# Side-chain swaps in a minibinder against a CHRD domain-containing protein

Target, a CHRD domain-containing protein: MIALRKMNLAVVLWALASGVAFGDTVALKADLEPSSEVPPRVSHGHGMLNATFDTSTKSLQWTVTYEGLSGPATAAHFHGPAPVGQNAKVQVPIDKNALASPIKGSAALTEQQVTDLMAGQWYFNVHTAQNPMGEIRGQVLPAN

Starting minibinder: QAEPAPMTPDLMARMNDEIERLGVQPDEEGFTEFIASLDTNDKFTEADKATIRETLRKEVAELRALAQQ

In silico complex, binder last:
Amino acid sequence: MIALRKMNLAVVLWALASGVAFGDTVALKADLEPSSEVPPRVSHGHGMLNATFDTSTKSLQWTVTYEGLSGPATAAHFHGPAPVGQNAKVQVPIDKNALASPIKGSAALTEQQVTDLMAGQWYFNVHTAQNPMGEIRGQVLPAN
Amino acid sequence: QAEPAPMTPDLMARMNDEIERLGVQPDEEGFTEFIASLDTNDKFTEADKATIRETLRKEVAELRALAQQ
């Protein structure tokens, strides 16, 4: 009787304490800098991505702010898989009507995309006419 | 024979849309293949293709130079 209640309570407390529960969200961030592009760019641009990933729905939701770009944003994307210093193909394009800061959106991810994102193998970048393949970039990593 | 027109924001966006659609790797090999694919792409005028080729050949050259460091 008491042992059964302790075991059930301990399982519930463990799951809540560890944060390894079904339907958990993961906070992600990226610091967007010109020096993080490949090749590195020289720019006054900078930005920040804040995102949440819902493990039960495989849904990523983001907000990106930026300032100081060489001109209007012409494209923005999540790219992967690649580590720092390497380029990768587009995984999630940003709606071209949503390129002004703040950039907001959401997407459902495939299992492979989730695997790569959670491994820190995704980056986000913002393109301009002066920097057609990207002006500011940051690796997407756990926020804490 | 004339120098290609400069890249405009509108053409840049349309080029990036095609890069996304085709899943082009943004590296030396991927851009080289995309440039070659323009010969049979009917979404761009010949003038636009010339501008895209100039832009991406510059990117390929920069990526190649970085790889040799």
């Amino acid at each position: 009787m008491i042992a059964l209640r302790k075991m059930n309570l301990a399982v519930v407390l463990w799951a809540l304490a560890s944060g390894v529960a079904f339907g958990d969200t993961v906070a992600l961030k990226a610091d967007l800098e010109p020096s993080s592009e490949v090749p590195p760019r020289v720019s006054h641009g900078h930005g920040m991505l804040n995102a949440t990933f819902d493990t039960s729905t495989k849904s990523l939701q983001w907000t990106v702010t930026y300032e100081g770009l060489s001109g209007p944003a012409t494209a923005a994307h999540f790219h992967g898989p690649a580590p720092v210093g390497q380029n990768a193909k587009v995984q999630v394009p940003i709606d071209k009507n949503a390129l002004a800061s703040p950039i907001k959106g959401s997407a459902a991810l495939t299992e492979q995309q989730v695997t790569d994102l959670m491994a820190g193998q995704w980056y986000f970048n913002v393109h301009t006419a002066q920097n057609p393949m990207g002006e500011i970039r940051g690796q997407v990593l756990p926020a804490n | 024979q004339a120098e290609p027109a400069p890249m405009t924001p509108d053409l840049m966006a349309r080029m990036n849309d095609e890069i996304e659609r085709l899943g082009v790797q943004p590296d030396e090999e991927g851009f080289t293949e995309f440039i070659a694919s323009l010969d049979t792409n009917d979404k761009f005028t010949e003038a636009d293709k010339a501008t895209i080729r100039e832009t991406l050949r510059k990117e390929v050259a920069e990526l190649r130079a970085l790889a040799q460091q």

All structures and binding effects described here were predicted by computation, and none was measured.

## Helix 1, the following loop and helix 2

The first candidate carried Glu20Arg and was predicted to bind far worse than the starting design. In binder helix 1, Glu20 had hydrogen-bonded to target His77 and rested against Val90 and Pro93. With arginine, the binder could not be placed reliably, perhaps because a longer, positive side chain suited this partly nonpolar patch poorly.

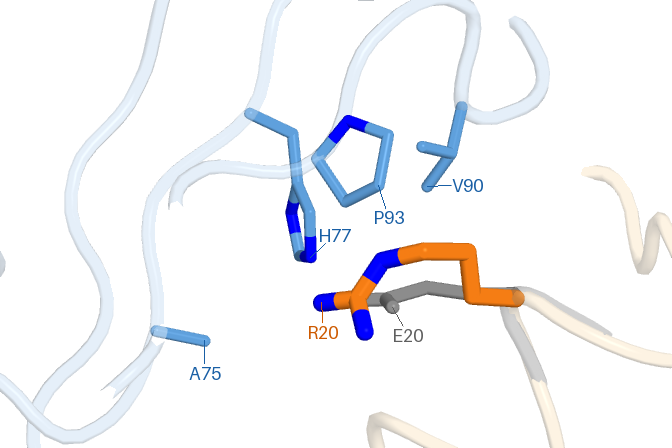
Glu20Arg is laid onto the earlier design's pose, with the old side chain gray, the new one orange, and target Ala75, His77, Val90 and Pro93 blue. Each close-up shows one of several predicted models, with close polar atoms joined by dashes; the text follows the consensus of the predictions, so the two can differ.

Per the model, Val24Lys probably impaired recognition of the target severely. Val24, in the binder's loop, had only grazed target Lys89, and the variant had no dependable bound structure. Repulsion between the lysines was one possibility, but so faint a contact did not explain the size of the loss.

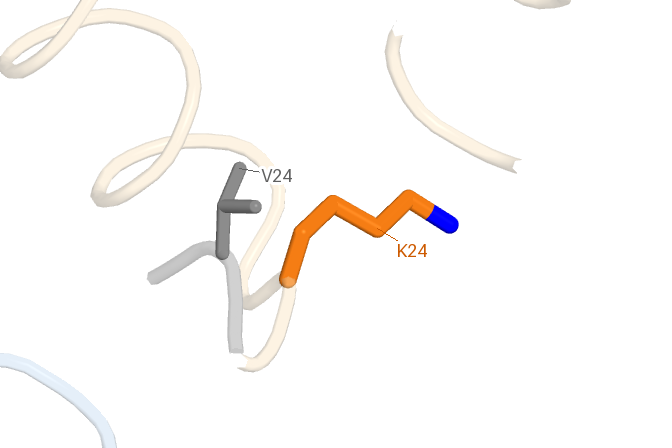
Val24Lys is shown, with no target residue near enough to be drawn.

With Phe31Tyr in helix 2, the modelled interaction was essentially undisturbed. Either ring lay against target Met133, and the added hydroxyl found no partner on the target. The starting design remained the running best.

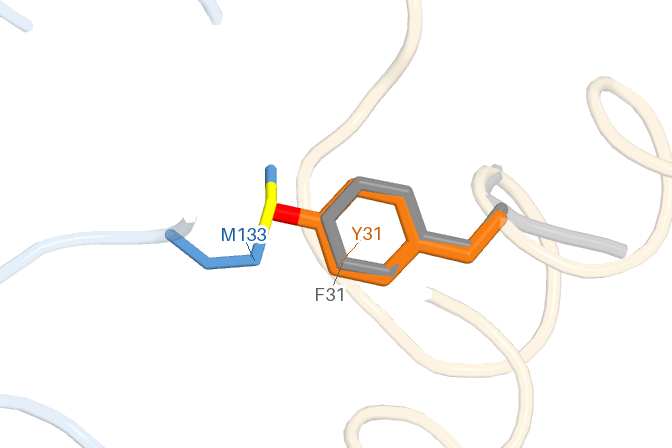
Phe31Tyr is shown beside target Met133.

For the Ile19Val variant, predicted affinity declined. Ile19 in helix 1 had brushed target Met133, whereas valine, one carbon smaller, kept no lasting contact. The extra carbon may have helped cover the methionine or support the binder's own core.

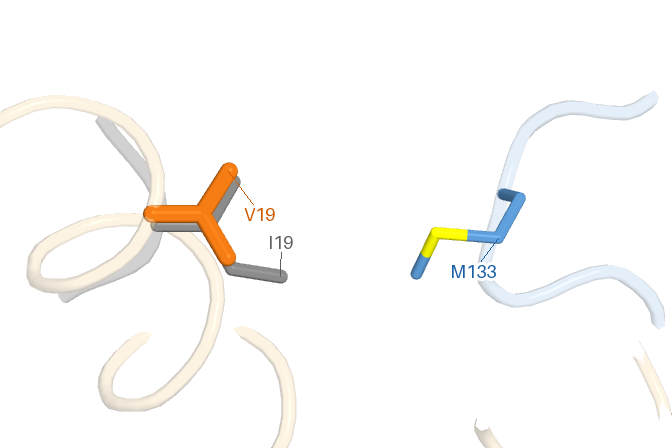
Ile19Val is shown beside target Met133.

## Helix 3 opposite target Arg41

The candidate combining Glu59Asp and Glu62Lys was predicted to engage the target far less strongly than the running best did. Both binder glutamates had formed salt bridges with target Arg41, and Glu59 had also touched Met133. Shortening one acid and reversing the other's charge left no trustworthy placement, and this candidate alone could not separate the two effects.

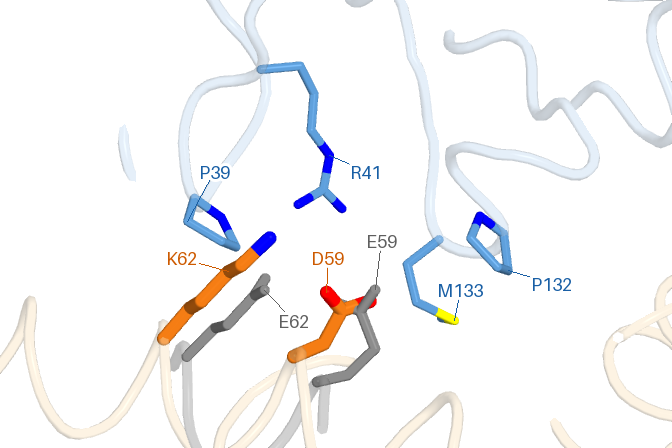
Glu59Asp and Glu62Lys are shown with target Pro39, Arg41, Pro132 and Met133.

When Glu20Asp and Glu62Ile were made together, the binder was expected to bind worse. Its position on the target became uncertain. Isoleucine could not reproduce the salt bridge to target Arg41, and aspartate may have fallen short of target His77, so either swap could have contributed.

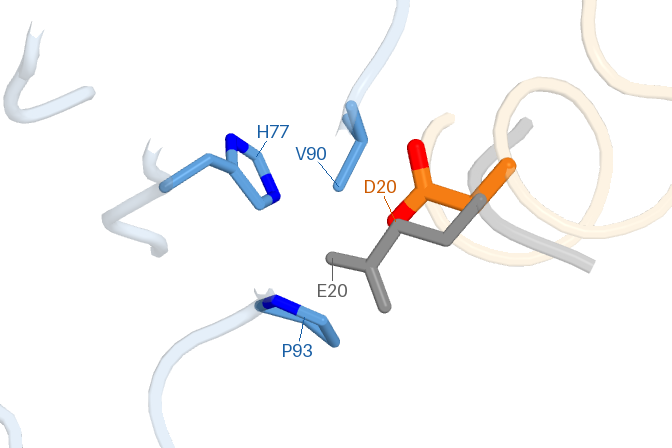
Glu20Asp is shown with target His77, Val90 and Pro93.

According to the model, Glu59Arg with Glu62Lys probably weakened recognition greatly. No reliable complex emerged. Both acidic partners of target Arg41 had become positive, which plausibly turned attraction into repulsion.

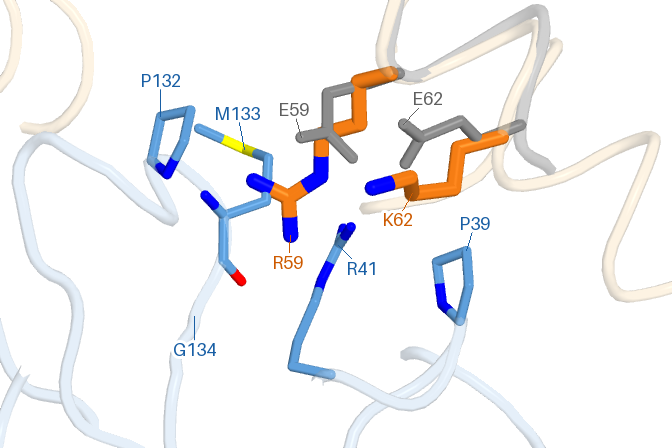
Glu59Arg and Glu62Lys are laid onto the earlier design's pose, near target Pro39, Arg41, Pro132 and Met133.

Due to Glu59Asp alone, the computed interaction was badly undermined. The charge was unchanged, yet the binder again lacked a convincing placement, suggesting that it needed glutamate's length to reach target Arg41 while lying against Met133. This swap could by itself account for the large loss seen when it accompanied Glu62Lys. The starting design was still the running best.

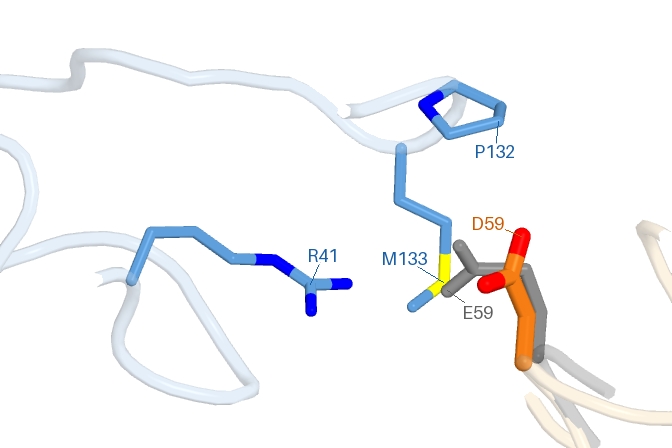
Glu59Asp is shown with target Arg41, Pro132 and Met133.

## Around the target loop from Asn87 to Val90

For the variant carrying Gln25Asn and Phe31Leu, predicted affinity improved greatly. Binder Gln25 had hydrogen-bonded to the backbone of target Lys89, while the shorter Asn25 bonded to that of Asn87 and leaned on Ala88. Binder Leu31 only skimmed target Met133, where phenylalanine had made fuller contact.

Elsewhere, binder Asn16 gained a hydrogen bond to the backbone of target Pro132, and binder Glu20 lost its bond to target His77. Helix 1 may have settled differently, though neither swap could be credited alone. Both were carried into the new running best.

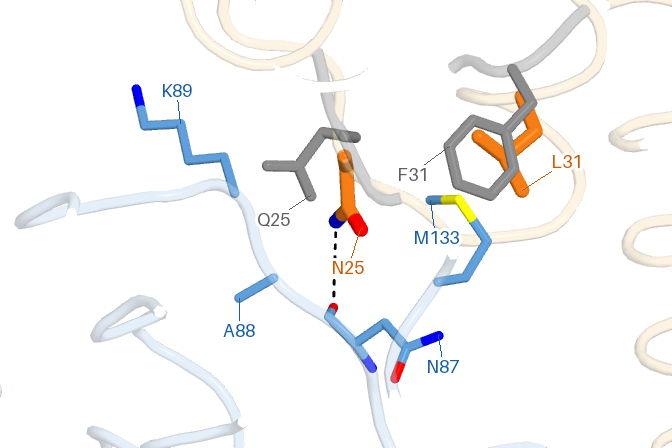
Gln25Asn and Phe31Leu are shown with target Asn87, Ala88, Lys89 and Met133.

The Glu20Ala variant engaged the target more strongly in the model than the running best did. Glu20 had been lying against target Val90 and Pro93 without its hydrogen bond, and alanine kept just the Val90 contact. A methyl group probably avoided the cost of holding an unpaired charge against nonpolar side chains. Ala20 joined the running best.

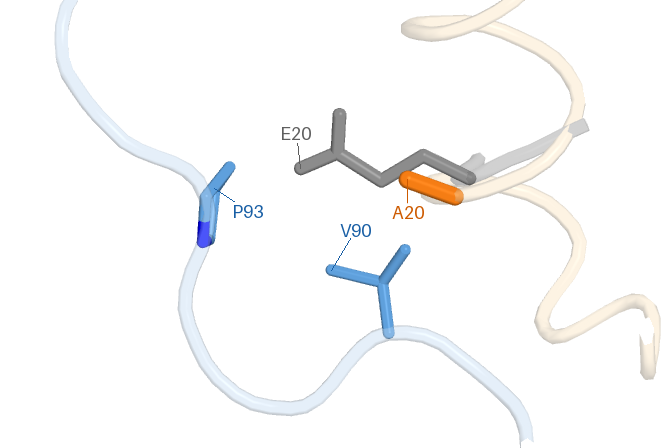
Glu20Ala is shown with target Val90 and Pro93.

When Ala20Arg was made, the binder was predicted to bind far worse. Alanine's contact with target Val90 gave way to an uncertain placement. Arginine had now fared badly in place of both glutamate and alanine, pointing to its own bulk or charge more than to the loss of an acid.

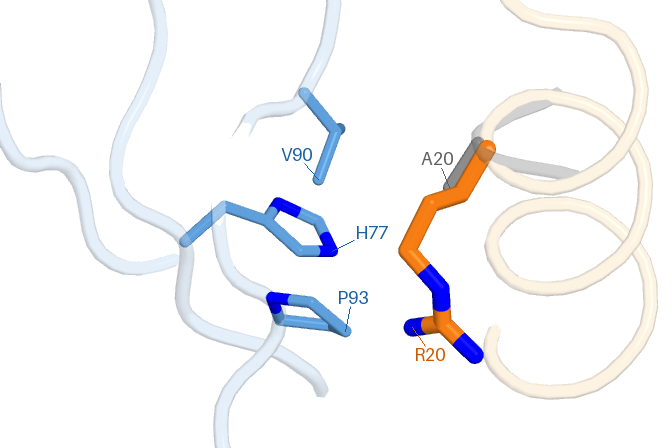
Ala20Arg is laid onto the earlier design's pose, near target His77, Val90 and Pro93.

Per the model, Asn25Ile probably left recognition intact. Isoleucine gave up the hydrogen bond to the backbone of target Asn87 but stayed against Ala88. Meanwhile, binder Ile19 gained contact with target Met133, and binder Met12 lost contact with target Thr128. The hydrogen bond appeared replaceable, although the running best kept Asn25.

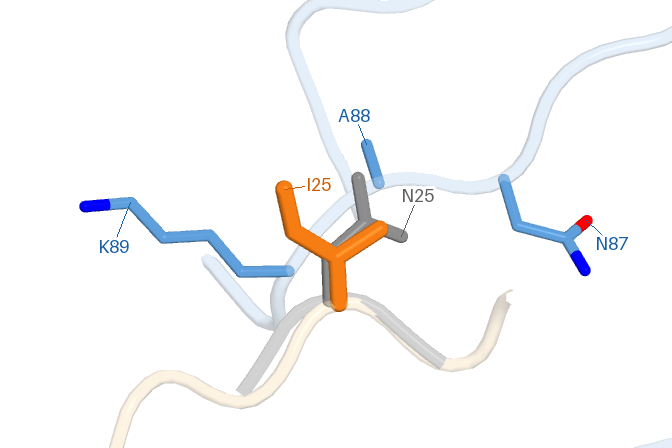
Asn25Ile is shown with target Asn87, Ala88 and Lys89.

After Asn25Asp, the computed interaction was about as strong as before. Aspartate still touched target Ala88 and hydrogen-bonded to the backbone of Lys89 instead of Asn87. Trading one backbone partner for another seemed to bring no net gain, and the swap was not kept.

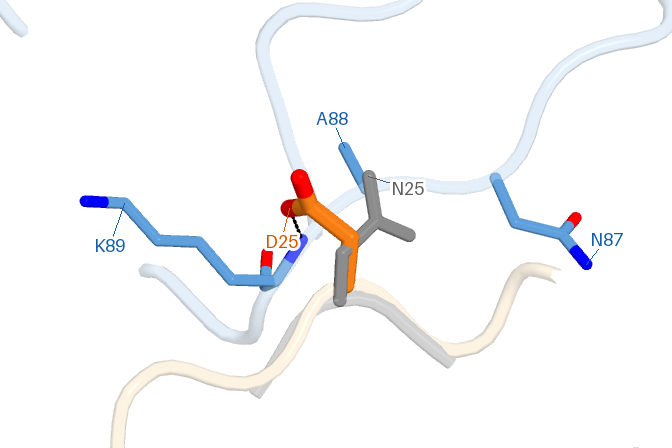
Asn25Asp is shown with target Asn87, Ala88 and Lys89.

## Contacts near target Thr74 and Ala88

For the Met12Ala variant, predicted affinity improved. Met12 in helix 1 had spread across target Thr74, Thr128, Ala129 and Pro132, whereas alanine touched only Thr74. However, binder Met7 and Met15 now reached target Pro132, and binder Ala13 met target Thr74. Removing a long side chain apparently let its neighbours sit closer, and Ala12 was carried into the running best.

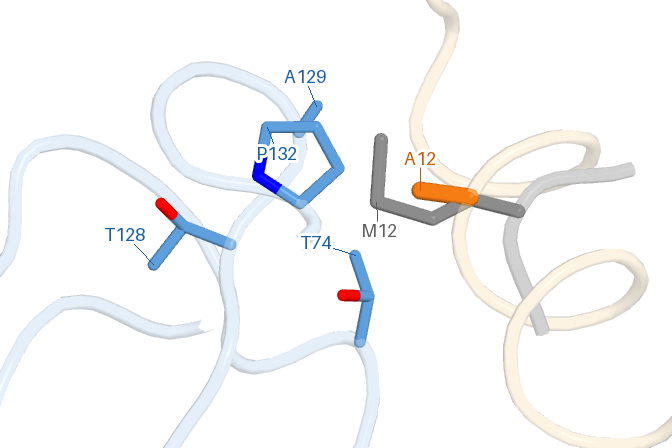
Met12Ala is shown with target Thr74, Thr128, Ala129 and Pro132.

The Asn25Leu variant was expected to engage the target about as strongly as the running best did. Leucine preserved the contact with target Ala88 but not the hydrogen bond to Asn87, and binder Pro26 no longer nestled against that asparagine. Nonpolar contact may have been enough at this loop position. The running best was unchanged.

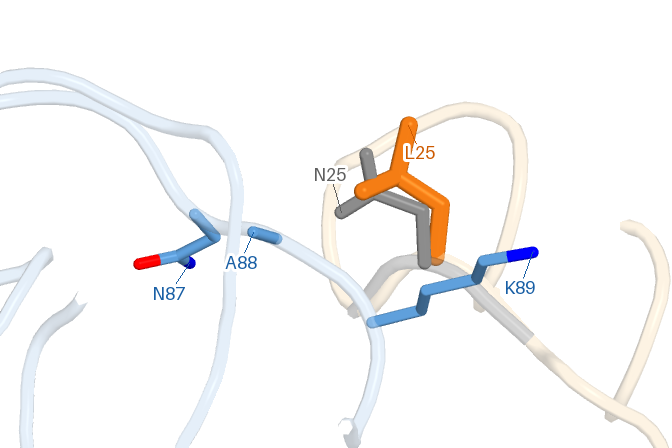
Asn25Leu is shown with target Asn87, Ala88 and Lys89.

When Asn25Tyr was made, the binder was predicted to bind about equally well. The ring lay against target Ala88 and Lys89 without asparagine's hydrogen bond, while binder Met15 lost contact with target Pro132. Tolerance of so large a residue suggested an open edge of the interface. Asn25 again stayed.

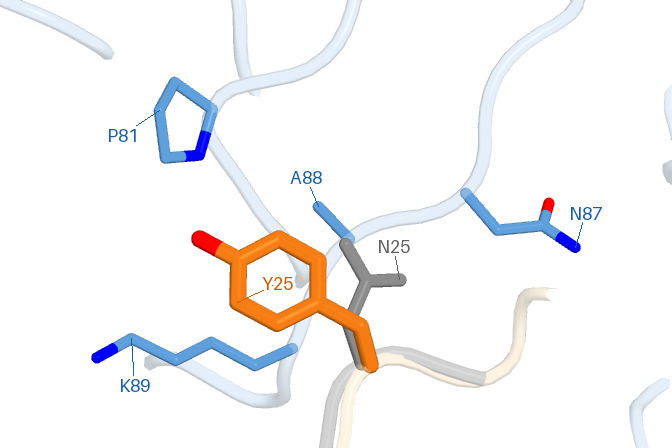
Asn25Tyr is shown with target Pro81, Asn87, Ala88 and Lys89.

In the model, Ala12Ser with Leu63Met probably left recognition much as it was. Binder Ser12 kept the contact with target Thr74 and added hydrogen bonds to it and to the backbone of Thr128. In helix 3, Met63 retained leucine's contact with target Pro39 but not Val38.

Binder Asn16 also gained a contact with target His77 and a hydrogen bond to His127, while binder Pro26 eased away from target Asn87 and binder Glu62 lost its salt bridge to target Arg41. Gains and losses may have cancelled, and neither swap was kept.

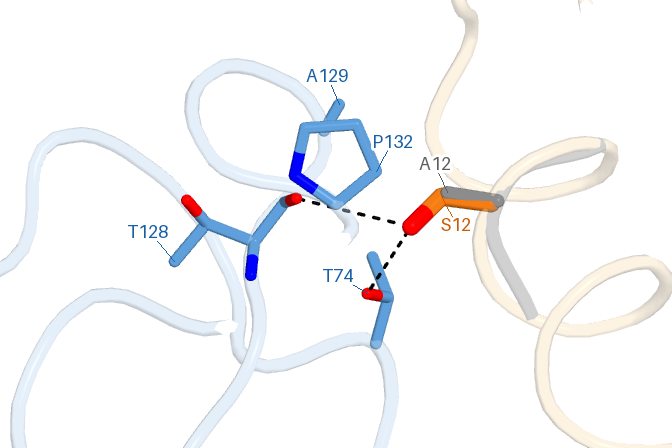
Ala12Ser is shown with target Thr74, Thr128, Ala129 and Pro132.

## The interface as a whole

The best design overall combined Met12Ala, Glu20Ala, Gln25Asn and Phe31Leu. It was predicted to bind far better than the starting design, with a confidently modelled interface.

Final minibinder: QAEPAPMTPDLAARMNDEIARLGVNPDEEGLTEFIASLDTNDKFTEADKATIRETLRKEVAELRALAQQ

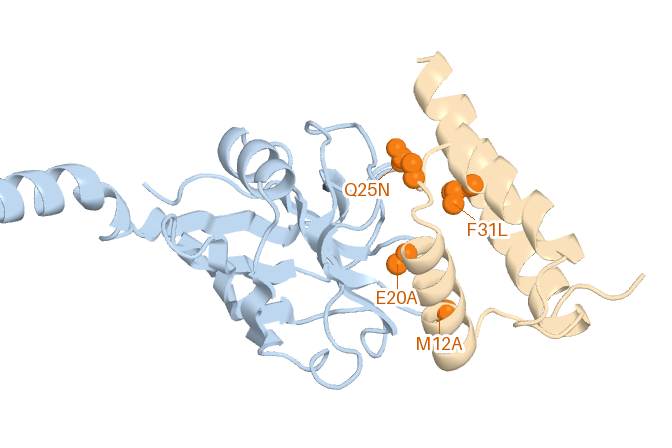
The final complex is shown with the target pale blue, the binder pale orange, and the side chains that differ from the start as orange spheres.

The predictions favored small side chains at binder positions 12 and 20, facing target Thr74 and Val90. Between them, binder Asn16 bonded to the backbone of target Pro132, and isoleucine was preferred to valine at position 19, beside target Met133. In helix 3, they favored a full-length glutamate at position 59 for target Arg41. Binder Glu62 shared that partner, and binder Leu56 and Leu63 covered target Met133, Val38 and Pro39, though their separate contributions were not isolated.

Asn25 and Leu31 were favored as a pair, after which position 25 accepted acidic, aliphatic and aromatic residues, all touching target Ala88. The predictions argued against arginine at position 20, lysine at 24, shorter side chains at 19 or 59, and a pair of positive charges facing target Arg41.